# A nanobody against a CdiI immunity protein, mutation by mutation

The target was a CdiI immunity protein domain-containing protein from Burkholderiaceae, and the sequence used may be a single domain of it. The binder was a 126-residue nanobody (VHH).

Target sequence: MPVALYIDDNYHYQDTDYRSGPLNFDDLEAALAEARRIVDDFLAEARQPDRGAGELFTQFKMFGPDPWIVLPGDDSPTVPFSAWDYARERCRELCTGPSQ

Starting nanobody: QVQLQESGGGLVMTGGSLRLSCAVSGRTSRVFGAAWFRQAPGKEREFVSGMDLTSGTTYSADSVKDRFTISRDKTKNTVYLQMNSLKPEDTAVYYCAAAKITLLPDELEESDFNYWGQGTQVTVSS

Computed backbone of the complex, before any changes:
């Protein structure tokens, strides 16, 4: 069985009808790379010159994608990747580092 | 997809103790922080104690930090609040909350938590 990536919608986070996926991958690193890209793409689109890290992260919490990964196996264990932790750090990097 | 159920509330005399339990079910590996909040009648819900489930680091409100202890049992997916030396002002509905993010000491507000239990009443009589 492949590594599976699911994407929840933070705006509908308690509603599994709005879950996307699975996207299937041969290995964990590919799935993690895609999960990070999904969050990074949202942050890039939500970024504005006058929006600080806190405001950007609030946009993610309200409207962003919440990717998560399931490994193959009897219990289909969930990978301990938090899209919210990733987004929090990325917002700080994007808004407090050199201008991009 | 994450459900929280509190238990262990009740009536207790001033100076007494209670242990609250919060059973966490569903996709529990997506939960990275847990906390207890409380709400007294006519007041806003306030943070009581929390735990970063990744590091084990705990935080408590100043009003309770010498009396209340948050802990967990990983094998039962259960979070506890041991409440000692209870006072009438501790009377409130106590809520368990869980977060999809690791906890930081300046991010322990109601809006930082994604999942909430129904609450359990604690009443401390004189």
């Amino acid at each position: 069985m492949p590594v599976a990536l699911y994407i929840d919608d933070n705006y509908h986070y308690q509603d599994t009808d709005y879950r996307s996926g699975p996207l299937n991958f041969d290995d964990l690193e590919a799935a993690l790379a895609e999960a990070r890209r999904i969050v990074d793409d949202f942050l890039a689109e939500a970024r504005q010159p006058d929006r600080g890290a806190g405001e950007l992260f609030t946009q993610f919490k309200m409207f962003g994608p919440d990717p998560w990964i399931v490994l193959p196996g009897d219990d289909s264990p969930t990978v301990p990747f938090s899209a919210w932790d990733y987004a929090r750090e990325r917002c700080r990097e994007l808004c407090t580092g050199p201008s991009q | 997809q994450v459900q929280l159920q509190e238990s262990g509330g009740g009536l207790v005399m001033t100076g007494g103790s209670l242990r609250l339990s919060c059973a966490v079910s569903g996709r529990t590996s997506r939960v990275f922080g847990a906390a207890w909040f409380r709400q007294a009648p006519g007041k806003e819900r306030e943070f009581v104690s929390g735990m970063d489930l990744t590091s084990g680091t705990t935080y408590s409100a100043d009003s309770v930090k010498d009396r209340f202890t948050i802990s967990r049992d990983k094998t039962k997916n259960t979070v506890y609040l041991q409440m000692n030396s209870l006072k009438p002002e501790d009377t409130a509905v106590y809520y368990c909350a869980a977060a999809k993010i690791t906890l930081l000491p300046d991010e322990l507000e109601e809006s930082d938590f994604n999942y909430w239990g129904q609450g359990t009443q604690v009443t401390v009589s004189s």

The target site spanned strands (Asp8, Asp66, Trp68), helices (Phe57, Lys61, Trp84, Asp85, Arg88, Arg92) and loops (including Tyr13 and Thr78 to Ser82). The nanobody approached it mainly through CDR1 and CDR3. Numbering runs sequentially along each chain, without an antibody scheme.

Every structure and outcome here came from computation, and nothing was measured in an assay. Each trial mutated the current lead, the best design up to that point.

## Trial 1: S29R/N114D

The model estimated that S29R/N114D diminished binding relative to the starting design. Ser29 in CDR1 had grazed target Thr78, while Asn114 in CDR3 had formed a backbone hydrogen bond with target Tyr13 and rested against Trp84. The mutant could not be placed reliably, so neither mutation could be singled out, and both were dropped.

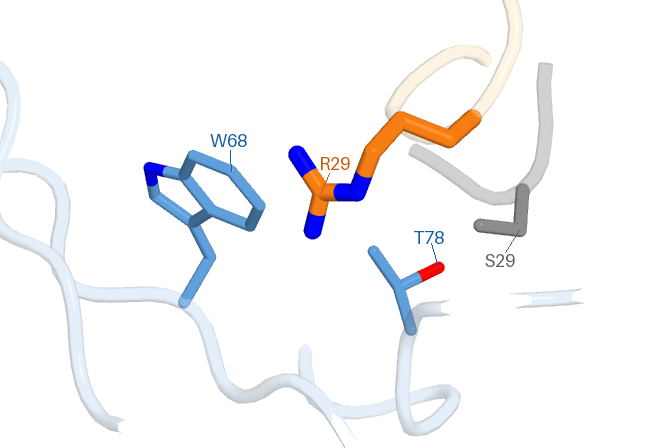
S29R near target Trp68 and Thr78, with the old side chain gray, the new one orange and target residues blue. Throughout, dashed lines are the polar contacts of just the one model drawn; only those that persist from model to model count as bonds in the text.

## Trial 2: R30E/F32W

The R30E/F32W variant, also built from the starting design, was predicted to be a far weaker binder. In CDR1, Arg30 had formed salt bridges with target Asp8 and Asp66, and Phe32 had lain against target Pro80, Phe81 and Ser82. No dependable complex emerged. Glutamate would plausibly be repelled by the two aspartates, though the larger ring at 32 may also have contributed.

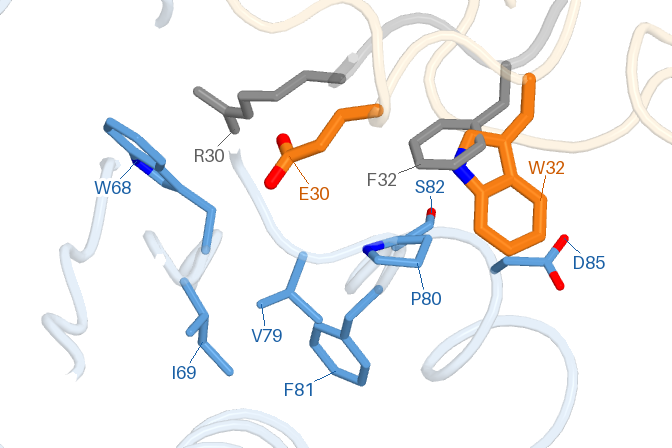
R30E/F32W with target Trp68 and the Val79 to Ser82 stretch.

## Trial 3: S29K/R30P

Relative to the starting design, S29K/R30P strengthened the predicted association. Lys29 took over Arg30's salt bridges to target Asp8 and Asp66 and its contact with Trp68, while Pro30 settled against target Thr78. Binder Arg27 lost contact with Trp68, and binder Glu107 lost its salt bridge to Arg92.

Arg30 had sat close to the target's Arg19, so moving the positive charge may have kept the attraction while easing a repulsion. Proline may also have stiffened the loop. The pair became the current lead.

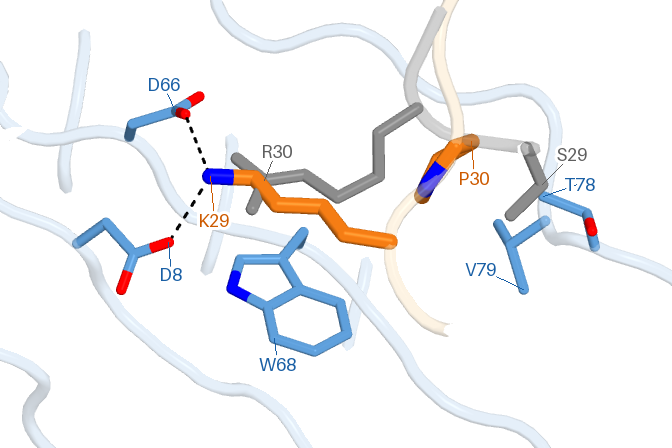
S29K/R30P with target Asp8, Asp66, Trp68 and Thr78.

## Trial 4: P30R

The P30R mutant was expected to bind less avidly than the current lead. It replaced the proline touching target Thr78 with the original arginine, and its binding position was uncertain. With Lys29 present, a second positive side chain perhaps competed for the same aspartates. Pro30 stayed.

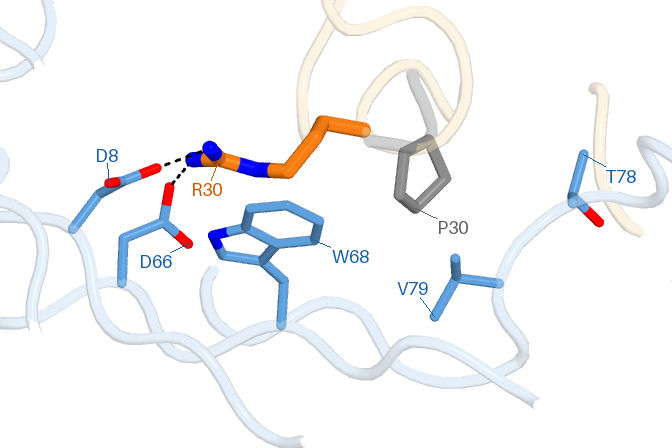
P30R among target Asp8, Asp66, Trp68 and Thr78.

## Trial 5: F32S

For F32S, the computed verdict was far worse than the current lead. Serine removed the ring that had covered target Pro80, Phe81 and Ser82, and the model found no convincing arrangement. A small polar side chain probably could not replace that nonpolar surface.

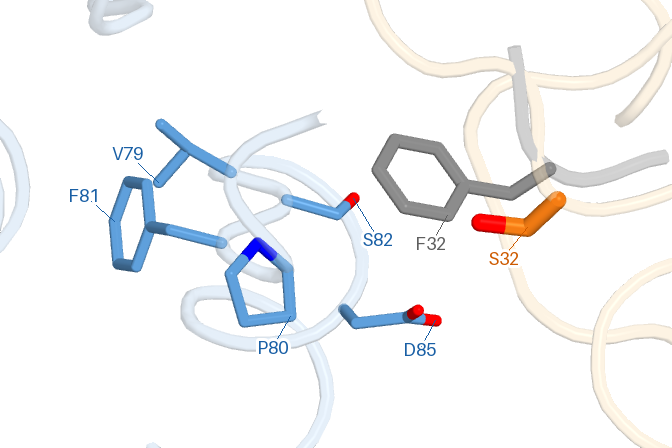
F32S beside target Pro80, Phe81 and Ser82.

## Trial 6: P30R/T102S

Following P30R/T102S, the nanobody was predicted to bind less tightly than the current lead. Arg30 reclaimed target Asp8, Asp66 and Trp68 and again lay near Arg19, while Lys29 lost all three contacts. This supported the idea that the two residues competed.

In CDR3, Ser102 kept threonine's backbone hydrogen bonds to target Asp85 and Arg88 and its further bond to Asp85, but lost the other bond to Arg88 and the packing against Asp85. Binder Glu107 regained target Arg92. Since P30R had scored worse alone, serine's own effect remained unclear.

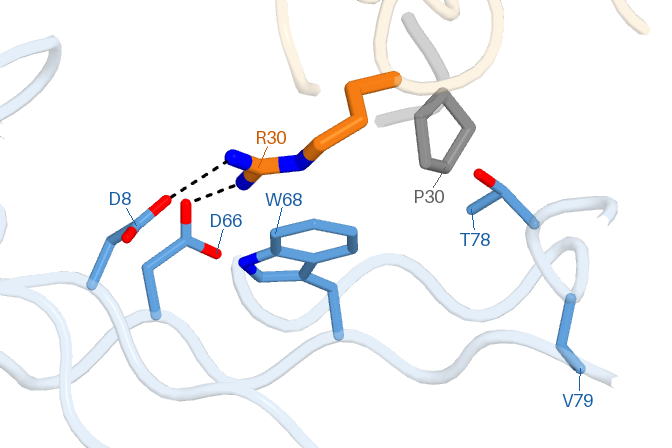
P30R with target Asp8, Asp66, Trp68 and Val79.

## Trial 7: F32W

The model estimated that F32W greatly diminished binding relative to the current lead. No trustworthy structure showed what replaced phenylalanine's contacts with target Pro80 to Ser82. Both smaller serine and larger tryptophan had now fared badly, suggesting that this loop needed a particular shape and that aromatic character alone was insufficient.

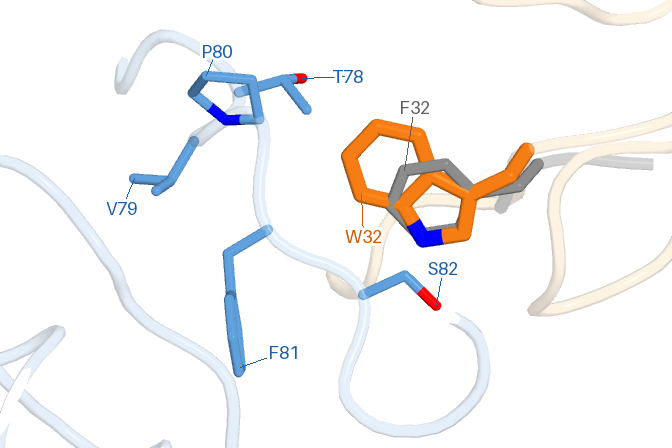
F32W next to target residues Thr78 to Ser82.

## Trial 8: K29I/D112E

The K29I/D112E variant was modelled as a weaker binder than the current lead. Ile29 still touched target Trp68 but could not form salt bridges with Asp8 and Asp66. In CDR3, Glu112 preserved aspartate's salt bridge to target Lys61. Binder Pro30 gained contact with Trp68, and Phe32 slipped off Pro80. The missing charge at 29 was the likelier cause, although this pair could not prove it.

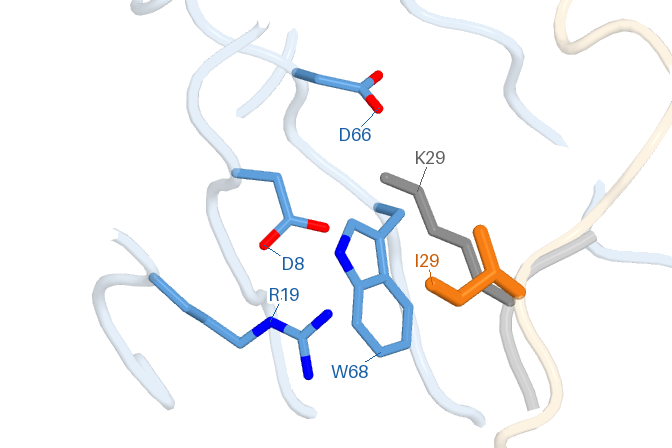
K29I with target Asp8, Arg19, Asp66 and Trp68.

## Trial 9: K29L/F32L

Relative to the current lead, K29L/F32L sharply weakened the predicted association. It removed both the charge facing target Asp8 and Asp66 and the ring against target Pro80 to Ser82. Leucine is hydrophobic, but neither charged nor flat. The complex was too uncertain to show which loss mattered more.

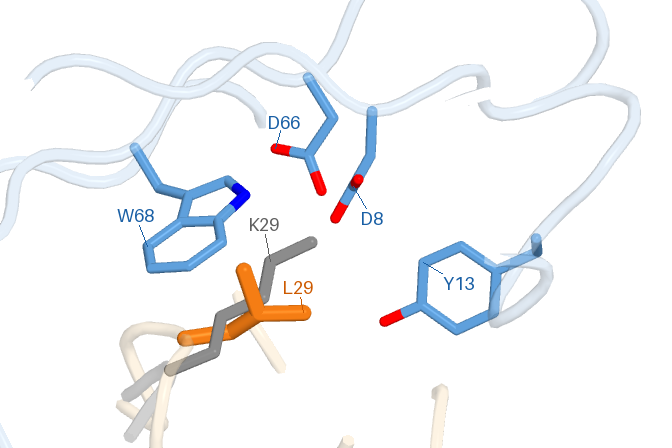
K29L near target Asp8, Asp66 and Trp68.

## Trial 10: F32I/I101A

The F32I/I101A mutant was expected to bind far less avidly than the current lead. Ile101 in CDR3 had nestled among target Phe57, Trp84, Asp85 and Arg88, and alanine would probably leave a gap there. However, Phe32 was lost too, and no reliable placement was found, so Ile101's own importance was unresolved.

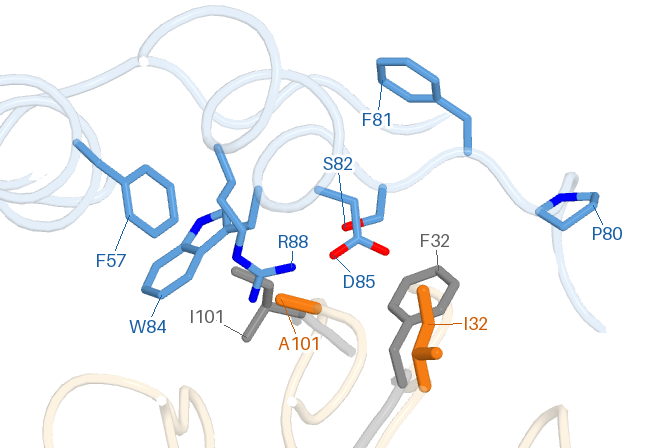
F32I/I101A with target Phe57, Pro80, Phe81, Trp84 and Arg88.

## Trial 11: K100F/T102Y

For K100F/T102Y, the prediction was worse binding than the current lead. Lys100 in CDR3 had formed a salt bridge with target Asp66, hydrogen-bonded to Asn10, made a backbone bond with Ser82 and leaned on Trp84. Thr102 had bonded to target Asp85 and Arg88. Two bulky rings probably suited this polar network poorly, but their new contacts could not be established.

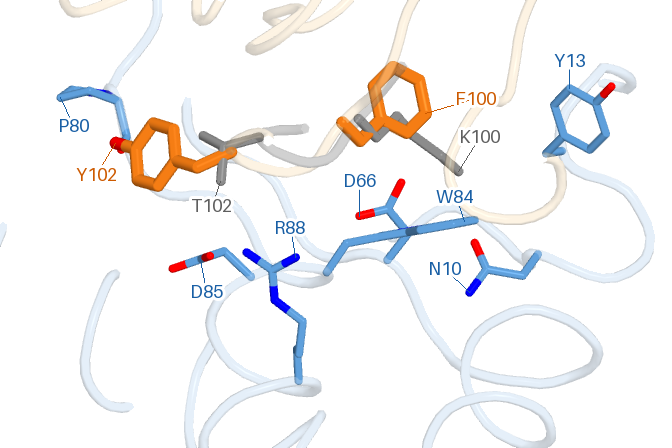
K100F/T102Y with target Asn10, Asp66, Trp84, Asp85 and Arg88.

## Trial 12: F32Q/D112R

Following F32Q/D112R, the nanobody was predicted to bind much less tightly than the current lead. Glutamine put a polar group where Phe32 had met the target's Pro80 loop, and arginine reversed the charge that had paired with target Lys61. Either could have hurt, and the model did not settle on a binding position.

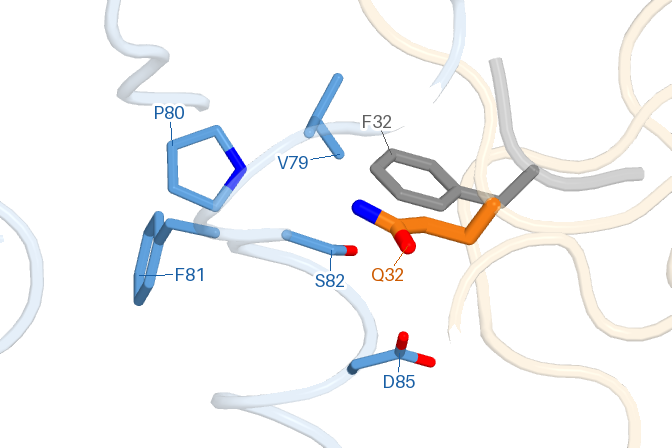
F32Q beside target Pro80, Phe81 and Ser82.

## Trial 13: P30H/K100R

The model estimated that P30H/K100R greatly diminished binding relative to the current lead. Histidine replaced the proline at target Thr78. Arginine kept the charge at 100, but its broader tip may have fitted poorly among target Asn10, Asp66 and Trp84. Without a credible structure, the two effects could not be separated.

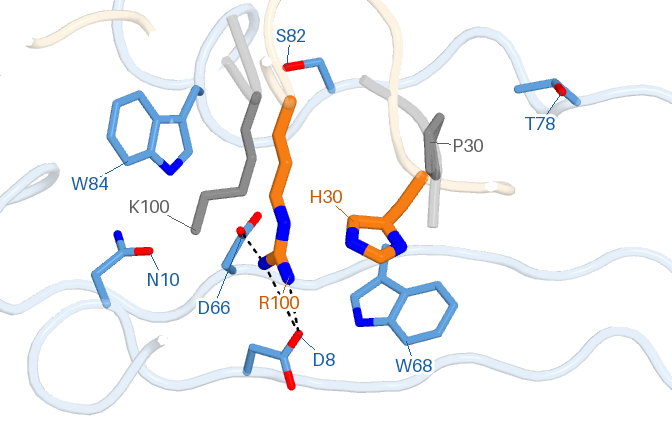
P30H/K100R with target Asn10, Asp66, Thr78 and Trp84.

## Trial 14: N114T

The N114T variant was predicted to be a far stronger binder than the current lead. In that lead, Asn114 had only brushed target Tyr13, Gln14 and Trp84. Thr114 sat against Tyr13, whose ring plausibly suited its methyl group.

Other CDR3 contacts shifted too. Binder Glu109 gained a salt bridge and Ser111 a hydrogen bond, both to target Lys61, while Glu107 switched from Arg88 to Arg92. Thr102 lost its packing against Asp85 and one hydrogen bond to Arg88. The gain may therefore have reflected a repositioned loop as well as the local contact. This variant became the current lead.

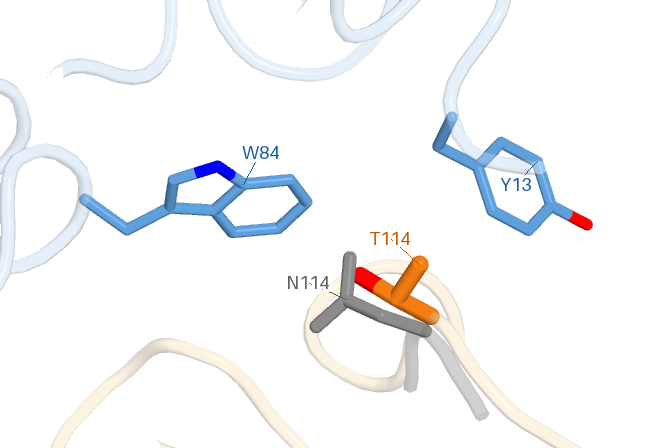
N114T with target Tyr13 and Trp84.

## Trial 15: K29Y

Relative to the current lead, K29Y weakened the predicted association. Tyr29 lay against target Asp66 and Trp68 and hydrogen-bonded to Asp66, but both salt bridges disappeared. A neutral hydroxyl apparently could not replace a positive charge beside two aspartates, so Lys29 stayed.

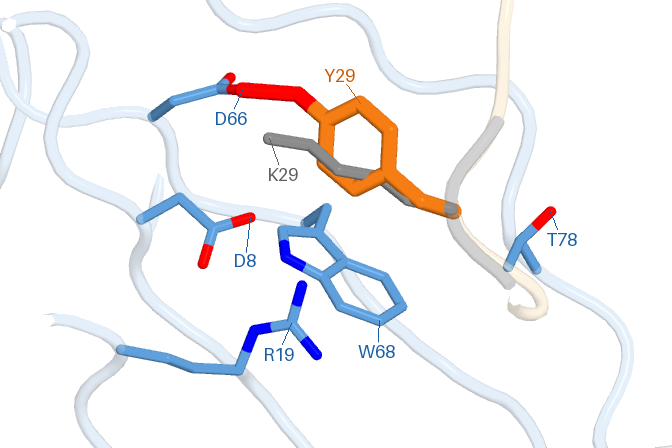
K29Y with target Asp8, Asp66 and Trp68.

## Trial 16: S111Y

The S111Y mutant was expected to bind less avidly than the current lead. Ser111 had hydrogen-bonded to target Lys61, whereas Tyr111 scarcely reached it, and binder Glu109 also lost its salt bridge to that lysine. The ring probably disturbed a compact polar cluster, and it was not kept.

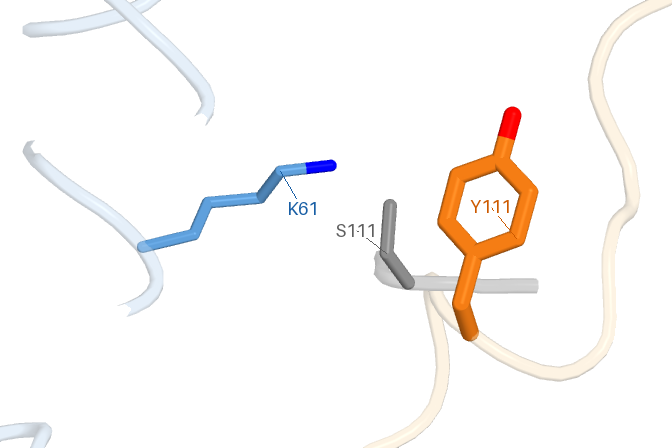
S111Y next to target Lys61.

## The final design

The best design was S29K/R30P/N114T. It was predicted to bind far better than the starting nanobody, with moderate confidence in the modelled interface.

Final sequence: QVQLQESGGGLVMTGGSLRLSCAVSGRTKPVFGAAWFRQAPGKEREFVSGMDLTSGTTYSADSVKDRFTISRDKTKNTVYLQMNSLKPEDTAVYYCAAAKITLLPDELEESDFTYWGQGTQVTVSS

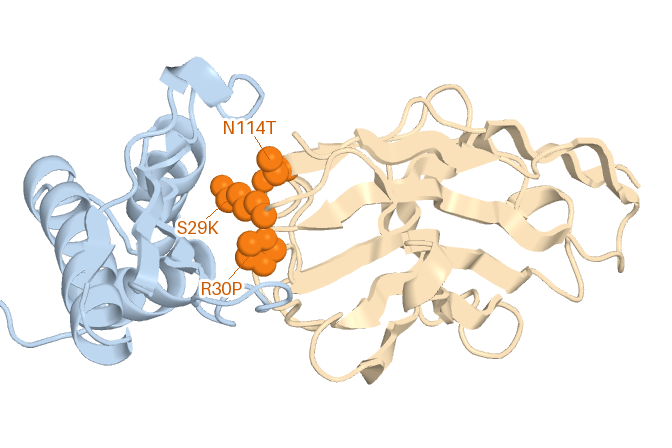
The final complex, with the target pale blue, the binder pale orange and side chains that differ from the start as orange spheres.

## What this target wants from a binder

In CDR1, the predictions favor one positive side chain at target Asp8 and Asp66, best supplied by Lys29 with Pro30 beside it. They also favor Phe32 against target Pro80 to Ser82. Every variant replacing it fared far worse, though only serine and tryptophan were tested alone.

In CDR3, they favor Thr114 against target Tyr13 and a small polar Ser111, flanked by acidic Glu109 and Asp112, at target Lys61. Lys100 at target Asp66, hydrophobic Ile101 at Phe57 and Trp84, and hydrogen-bonding Thr102 at Asp85 also carried the modelled interface, but were only mutated in pairs.

The predictions argue against a neutral residue at 29, an arginine at 30 competing with Lys29, a much smaller or larger side chain at 32, and a bulky ring at 111.